The starting design is a nanobody aimed at a putative Enterobacteriaceae transcriptional regulator with an amidase domain and an AraC-type DNA-binding domain, possibly only part of which is modelled. The nanobody has no reliably placed position on it. All structures and binding effects here are computed, not measured, and may be mistaken.

Target: MKMIVEPSGGSIAAPTTRLHIGLLLWPRFSLLALSGLMEALRNAAKCEKTRAFDITLISEHPDIPLCSNVGVSIRPDAAHAPPENFNYVAVIGGGLKYLAQGYPGDREYLAHAHHMNVPLIGIGTGSFVLAQEGLLNERRASIHPFHLEIFQHAFPQVYAEQGYDFINEGDVLTCPGGISTNYSGH

Starting binder: QVQLQESGGGLVQAGDSLRLSCAASGRTLSIFSMGWFRQAPGKEREFVAASFARNYYADSVKGRFTISRNNAKNTVYLQMNSLKPEDTAVYYCVARAPDVTDWTATPDEDSYWGQGTQVTVSS

Predicted structure:
């Protein structure tokens, strides 16, 4: 499924920039977090009116559907493209128990993207994936309060914090989830 | 995807000590609670000990058993001292998601189990 977010409204001007986001979805990913990302990008496009977003769902195994935490399945758009083709690479996780089921190639892709200076975005438990790959060491990370103690215990080299909708460290960005700011749950 | 391998079981006398080990595969294990359950013949599996941010013990083993882990080796240990015949059981290593709030409950389908190691304590 190709996801394209366009600015809306009665604007006559075409978008002047397009930002490309490579998206990795972990097994049993949060469908709510995915929806929150899409809405955040839609709102950003509306506010700037000159910006559009292209989201490409990438996977080590593009022929295998990715199943969400609520049973909705999404077919990946493509295999791993060179990371420099994207302005950002984002990862959305599911429940912590499913993090071990992620593809090794997807983990390697995140590390490769970081090496190529493509900014990474950890959404929800996607921040755990980034931390497991050593990509958040010595950085601040915005972690959902429900996971904070677990995260701090597992990753003592990360400056984990709660209460922020978003923390941008330049090369990595973390968000506890778009809906987590609305106290949507565990 | 996570595989657990127990070792260290055997036949011992009452009052003896044994150390069980559980080696885990996979780089993601640091976020899991690691623990031990046991099953005596004809009985249901019961909680023994668990380790993550804190260590938890069943009342029947508190003070005699010590759980520890070596994250660098992806290994959890159960030091069993002052063994009693009622400690005779198959001991299972378990890895559970850390968001489990009741460590004494029987692990569900989302948990990873080892094959078990036999501990027999003769009187």
């Amino acid at each position: 499924m190709k996801m394209i977010v366009e600015p809306s409204g009665g604007s006559i001007a075409a978008p002047t920039t397009r930002l490309h986001i490579g998206l990795l979805l972990w097994p049993r990913f949060s469908l709510l977090a995915l929806s929150g990302l899409m809405e955040a990008l839609r709102n950003a496009a509306k506010c700037e009116k000159t910006r559009a977003f292209d989201i490409t769902l990438i996977s080590e195994h593009p022929d295998i559907p990715l199943c969400s935490n609520v049973g909705v399945s999404i077919r990946p758009d493509a295999a791993h493209a060179p990371p420099e083709n994207f302005n950002y690479v984002a990862v959305i996780g599911g429940g912590l128990k499913y993090l071990a089921q992620g593809y090794p190639g997807d983990r390697e892709y995140l590390a490769h993207a970081h090496h190529m200076n493509v900014p990474l975005i950890g959404i929800g438990t996607g921040s755990f994936v980034l931390a497991q790959e050593g990509l958040l060491n010595e950085r601040r990370a915005s972690i959902h309060p429900f996971h904070l103690e677990i995260f701090q215990h597992a990753f003592p080299q990360v400056y984990a914090e709660q209460g922020y909708d978003f923390i941008n460290e330049g090369d990595v960005l973390t968000c506890p989830g778009g809906i987590s700011t609305n106290y949507s749950g565990h | 995807q996570v595989q657990l391998q127990e070792s260290g079981g055997g036949l011992v006398q009452a009052g003896d000590s044994l150390r069980l080990s559980c080696a885990a595969s996979g780089r993601t294990l640091s976020i899991f609670s690691m623990g031990w359950f046991r099953q005596a013949p004809g009985k249901e599996r019961e909680f023994v000990a668990a380790s993550f941010a804190r260590n938890y013990y069943a009342d029947s083993v508190k003070g005699r058993f010590t759980i520890s882990r070596n994250n660098a080796k992806n290994t959890v240990y159960l030091q069993m001292n002052s063994l009693k015949p009622e400690d005779t059981a198959v001991y299972y290593c378990v890895a559970r998601a850390p968001d489990v709030t009741d460590w004494t409950a029987t692990p569900d389908e989302d948990s990873y189990w080892g094959q078990g190691t036999q501990v027999t304590v003769s009187s």

Residues are numbered sequentially along each chain, not by an antibody scheme. Each variant is compared with the reference, the best design so far.

## T28Y

What would you expect from T28Y in CDR1? Expect stronger binding, probably. The binder now settles into a defined position, with its Tyr28 lying against target Arg107 and Gln132 and hydrogen bonding to Glu133. A long ring with a polar tip plausibly anchors it better than threonine. This variant becomes the reference.

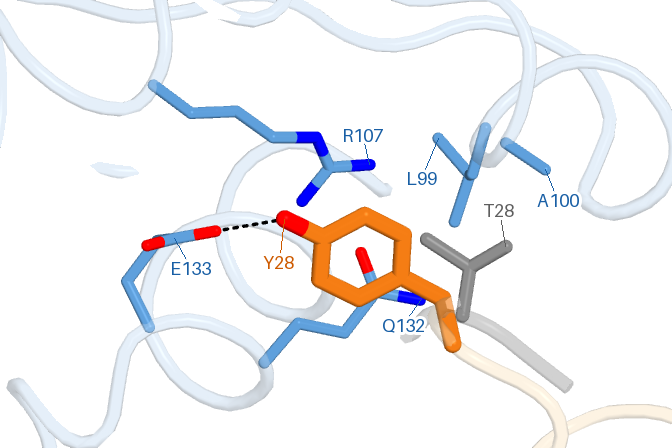
T28Y near target Arg107, Gln132 and Glu133, with the old side chain gray, the new one orange and target residues blue. In every panel, a dashed line is a polar contact in that particular model; the text goes by what most predictions agree on, which may be fewer bonds.

## S30I

Does S30I in CDR1 make a better binder? No, it is predicted to make a worse one. Binder Ser30 only grazes target Ala154 and Phe155, and with isoleucine the binder's placement becomes uncertain. A branched, nonpolar group may fit poorly at this helix end. Serine stays.

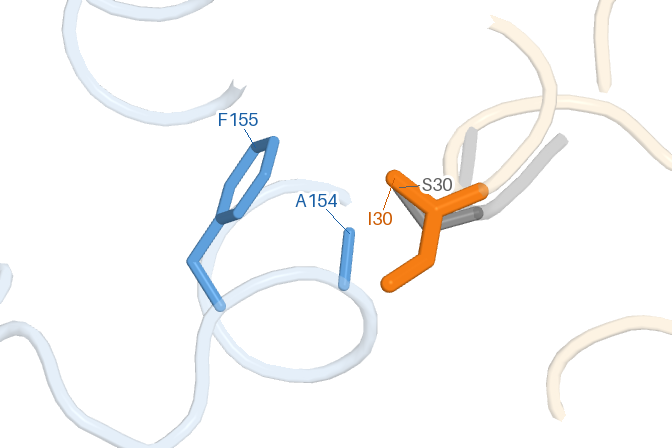
S30I beside target Ala154 and Phe155.

## I31K

What does I31K in CDR1 do to affinity? It sharply reduces predicted affinity. Binder Ile31 nestles among target Leu96, Leu99, Phe128 and Phe155, whereas the lysine variant has no dependable placement. Burying a charge in that greasy pocket is probably costly, and isoleucine stays.

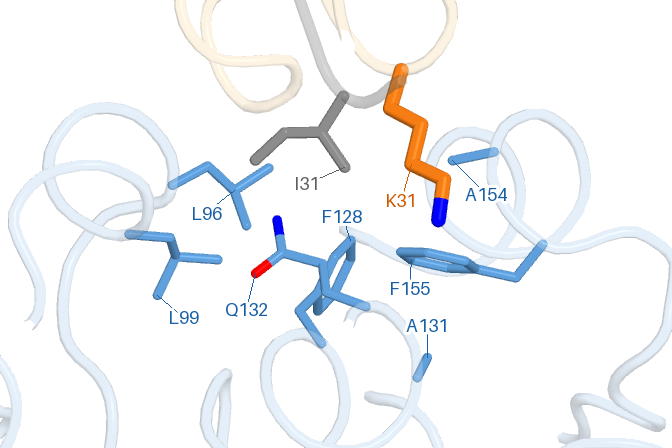
I31K laid onto the earlier design's pose, near target Leu96, Leu99, Phe128 and Phe155.

## S30N

Is there any binding benefit from S30N? Yes, a predicted one. Where serine only brushes the target, binder Asn30 hydrogen bonds to the backbone of target Ala154. Helix ends often expose backbone groups that an amide can satisfy and isoleucine cannot, which would explain both results here. Asn30 joins the reference.

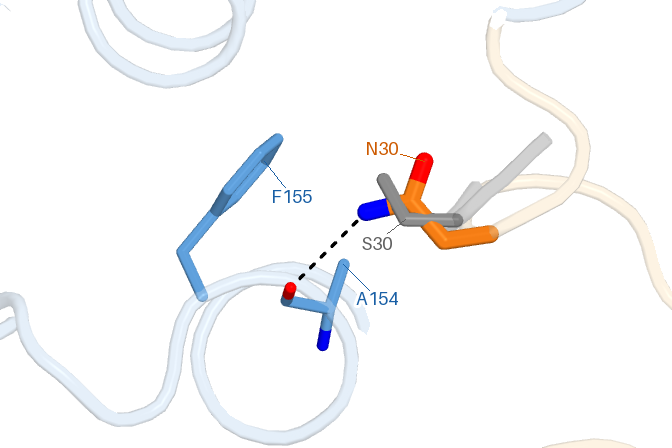
S30N beside target Ala154 and Phe155.

## F52S

What should happen with F52S in CDR2? Expect weaker binding. Binder Phe52 rests on target Ile150 and His153, while Ser52 offers only a hydrogen bond from its backbone to His153. Binder Asp99 also leaves target Leu96. Serine seems too small to cover this helix face, so the swap is dropped.

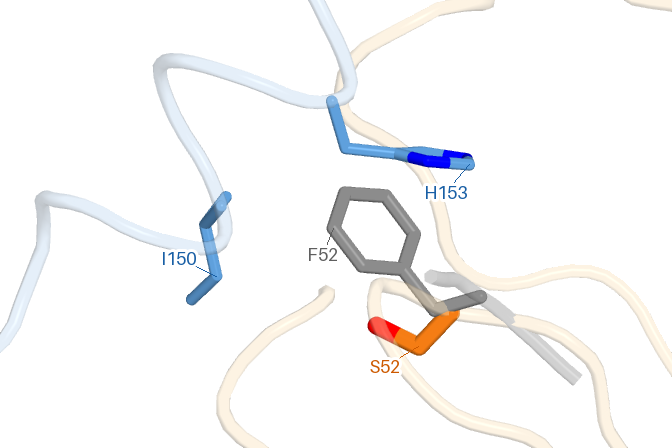
F52S beside target Ile150 and His153.

## F52Y and A53I

Do F52Y and A53I together improve the binder? Yes, the prediction says they do. Both CDR2 positions keep their partners: Tyr52 lies on target Ile150 and His153, and Ile53 on target Glu149 and His153. Binder Asn30 also settles against target Ala154. Fuller coverage of the helix may help, though neither swap can be credited alone. Both enter the reference.

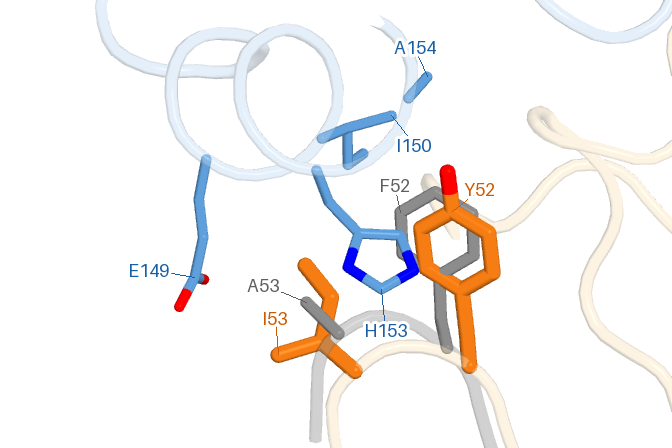
F52Y and A53I along target Glu149, Ile150 and His153.

## Y28T

How does the reversal Y28T affect affinity? It lowers it in the model. Thr28 touches target Leu99, Ala100 and Gln132 but lacks tyrosine's hydrogen bonds to Arg107 and Glu133. Binder Arg27 pairs with Glu133 yet approaches the like-charged Arg107, and binder Asp110 loses its bond to target Gln101. Tyrosine's reach appears to matter, and it stays.

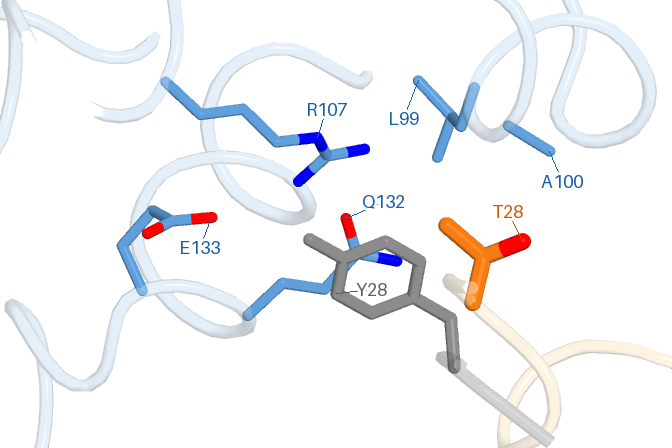
Y28T near target Leu99, Ala100, Arg107, Gln132 and Glu133.

## Y52H and P98F

Is anything gained from Y52H with P98F in CDR3? No, the pair is a large predicted liability. Binder His52 keeps target Ile150 but loses His153, and Phe98 has no lasting contact where proline touched Ile150. CDR1 contacts shift, while binder Asp99 and Asp110 let go of target Leu96 and Gln101. Either swap could be responsible, and neither is kept.

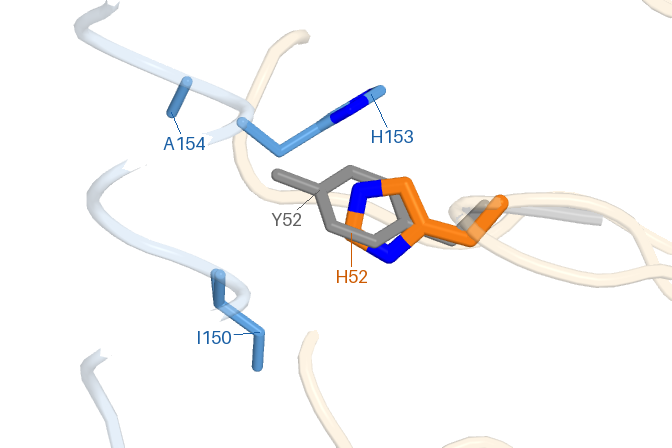
Y52H near target Ile150, His153 and Ala154.

## D110Y

What would you expect of D110Y in CDR3? Weaker binding is likely. Binder Asp110 lies against target Lys97 and Tyr98 and hydrogen bonds to Gln101, but tyrosine finds no stable partner. Binder Asp108 loses its salt bridge to Lys97, and Ile31 and Asp99 lose packing too. The ring may be too bulky here, so aspartate stays.

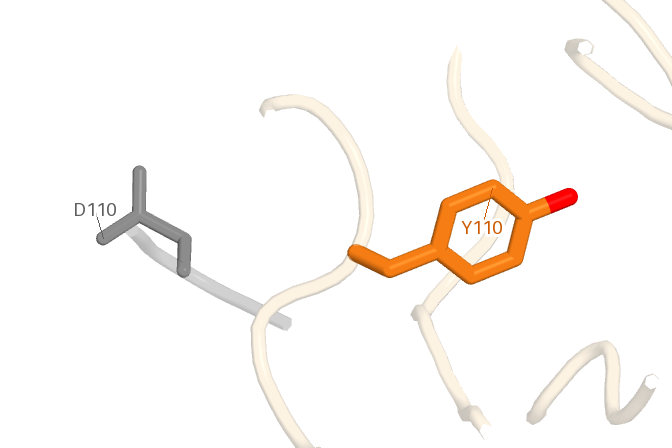
D110Y with the old binder laid onto the new pose and no target residue close enough to draw.

## P98A

Does P98A make a better binder? Yes, by prediction. Binder Ala98 touches target Ile150 just as proline does. Binder Tyr28 loses its bond to target Glu133 and Ile31 leaves target Leu99, so the contacts do not explain the gain. Removing proline's ring may let CDR3 relax. This variant is the new reference.

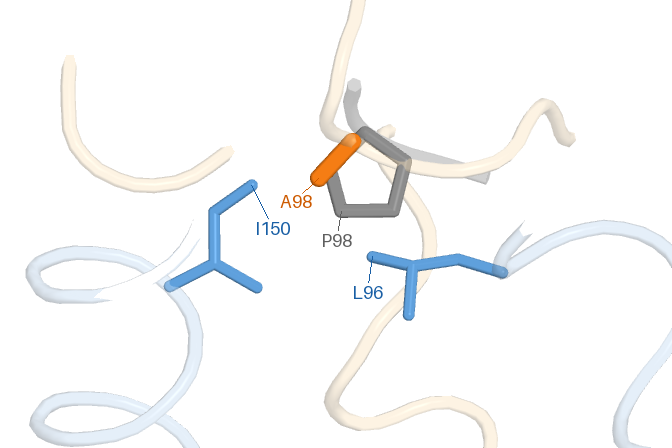
P98A near target Leu96 and Ile150.

## D108W

What does D108W in CDR3 do to affinity? It leaves predicted affinity about the same. Binder Asp108's salt bridge with target Lys97 disappears, and tryptophan makes no persistent contact. However, binder Asp110 takes over that bridge and Ile31 gains target Leu96, which may compensate. The reference is unchanged.

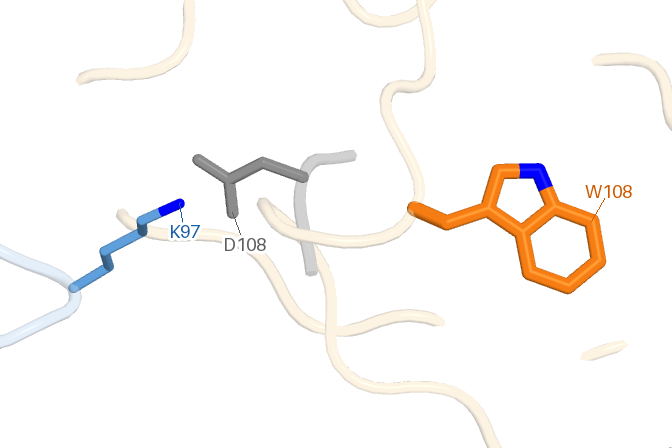
D108W near target Lys97.

## D110L

Any benefit from D110L? The model shows neither benefit nor harm. In the current reference, binder Asp110 touches and hydrogen bonds to target Tyr98. Leucine trades that bond for packing against both Lys97 and Tyr98. Given tyrosine's earlier result, moderate size may matter more here than charge. Aspartate is retained.

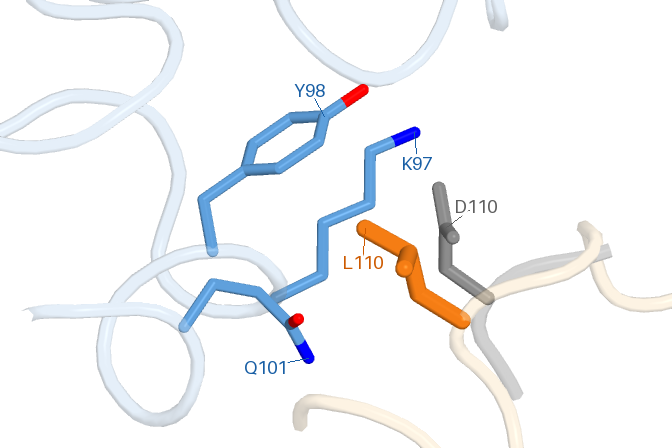
D110L near target Lys97, Tyr98 and Gln101.

## Y28E and A97V

What should follow from Y28E with A97V in CDR3? Expect much weaker binding. Binder Glu28 forms a salt bridge with target Arg107 and keeps Gln132, but loses the ring's packing on Ala100 and Arg107. Binder Val97 touches target Leu96 and Lys97 as alanine does, while Asp99 loses its bond to target His147. Lost packing or crowding could be at fault, but the swaps cannot be separated. Both are dropped.

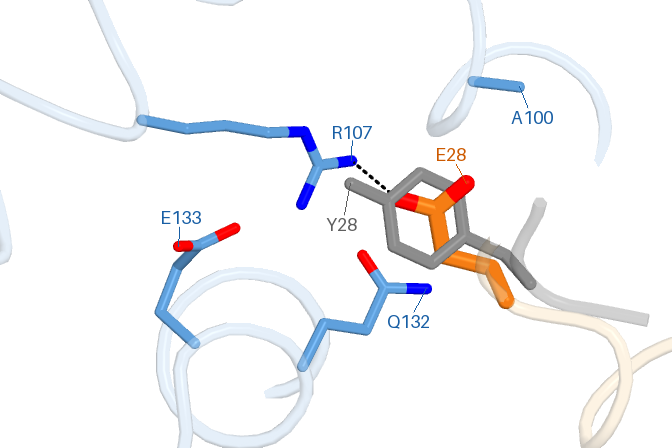
Y28E near target Ala100, Arg107, Gln132 and Glu133.

## I31F

Does I31F improve the binder? No, it is predicted to be far worse. Binder Ile31 now rests on target Phe128, whereas phenylalanine meets Leu96, Leu99 and Gln132 instead. Taken with the lysine result, this suggests a pocket that selects for shape as well as greasiness. Isoleucine stays.

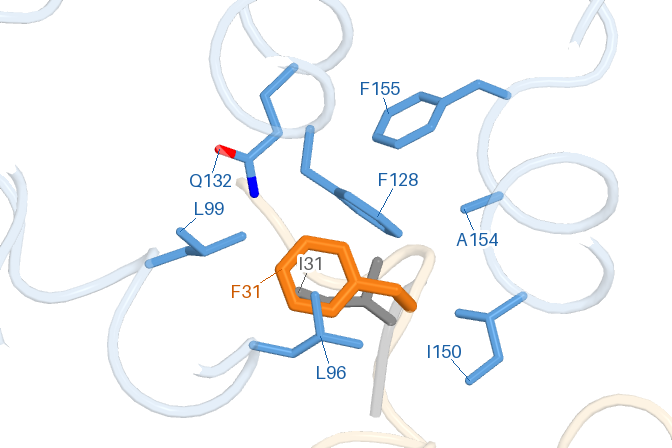
I31F among target Leu96, Leu99, Phe128, Gln132 and Phe155.

## I53G

How does I53G affect affinity? It reduces the computed affinity. Binder Ile53 covers target Glu149 and His153, while glycine scarcely reaches His153. Binder Tyr52 gains a hydrogen bond to the backbone of target Ile150, but Asp99 loses its bond to target His147. A side chain here probably supplies useful packing and steadies the loop, so isoleucine stays.

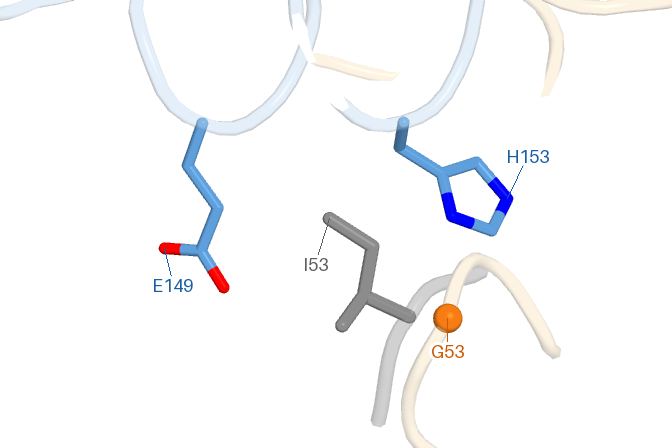
I53G beside target Glu149 and His153.

## What the target wants

The best design carries T28Y, S30N, F52Y, A53I and P98A. It has a confidently modelled interface and is predicted to bind far better than the start.

Final binder: QVQLQESGGGLVQAGDSLRLSCAASGRYLNIFSMGWFRQAPGKEREFVAASYIRNYYADSVKGRFTISRNNAKNTVYLQMNSLKPEDTAVYYCVARAADVTDWTATPDEDSYWGQGTQVTVSS

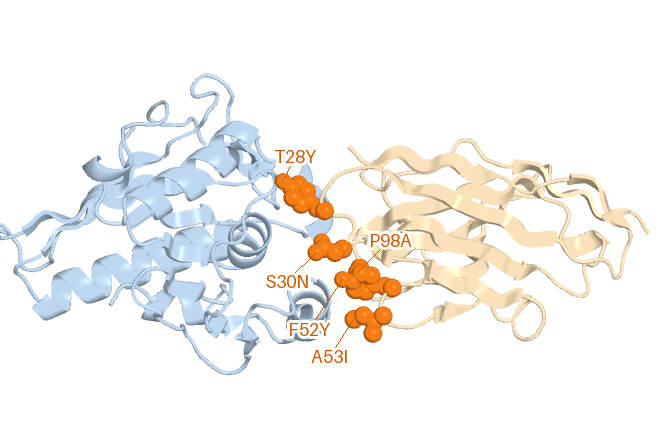
The final complex, with the target pale blue, the binder pale orange and side chains that differ from the start as orange spheres.

In CDR1, the predictions favor tyrosine at 28 against target Ala100, Arg107 and Gln132, asparagine at 30 bonding to the target's Ala154 backbone, and isoleucine at 31 on target Phe128. In CDR2, they favor a six-membered aromatic ring at 52 and an aliphatic side chain at 53, together covering target Glu149, Ile150 and His153. Binder Arg54, never varied, pairs with Glu149.

In CDR3, the favored design has alanines at 97 and 98, against target Leu96, Lys97 and Ile150. Binder Asp99 and Thr101, also never varied, meet target Phe146, with Asp99 bonding to His147. Binder Asp108 and Asp110 engage target Lys97 and Tyr98, though each can be replaced at little predicted cost, by tryptophan and leucine respectively.

The predictions argue most strongly against lysine or phenylalanine at binder position 31. They also disfavor threonine at 28, isoleucine at 30, serine at 52, glycine at 53 and tyrosine at 110. Y52H with P98F and Y28E with A97V are strongly disfavored as pairs, with each swap's share unknown.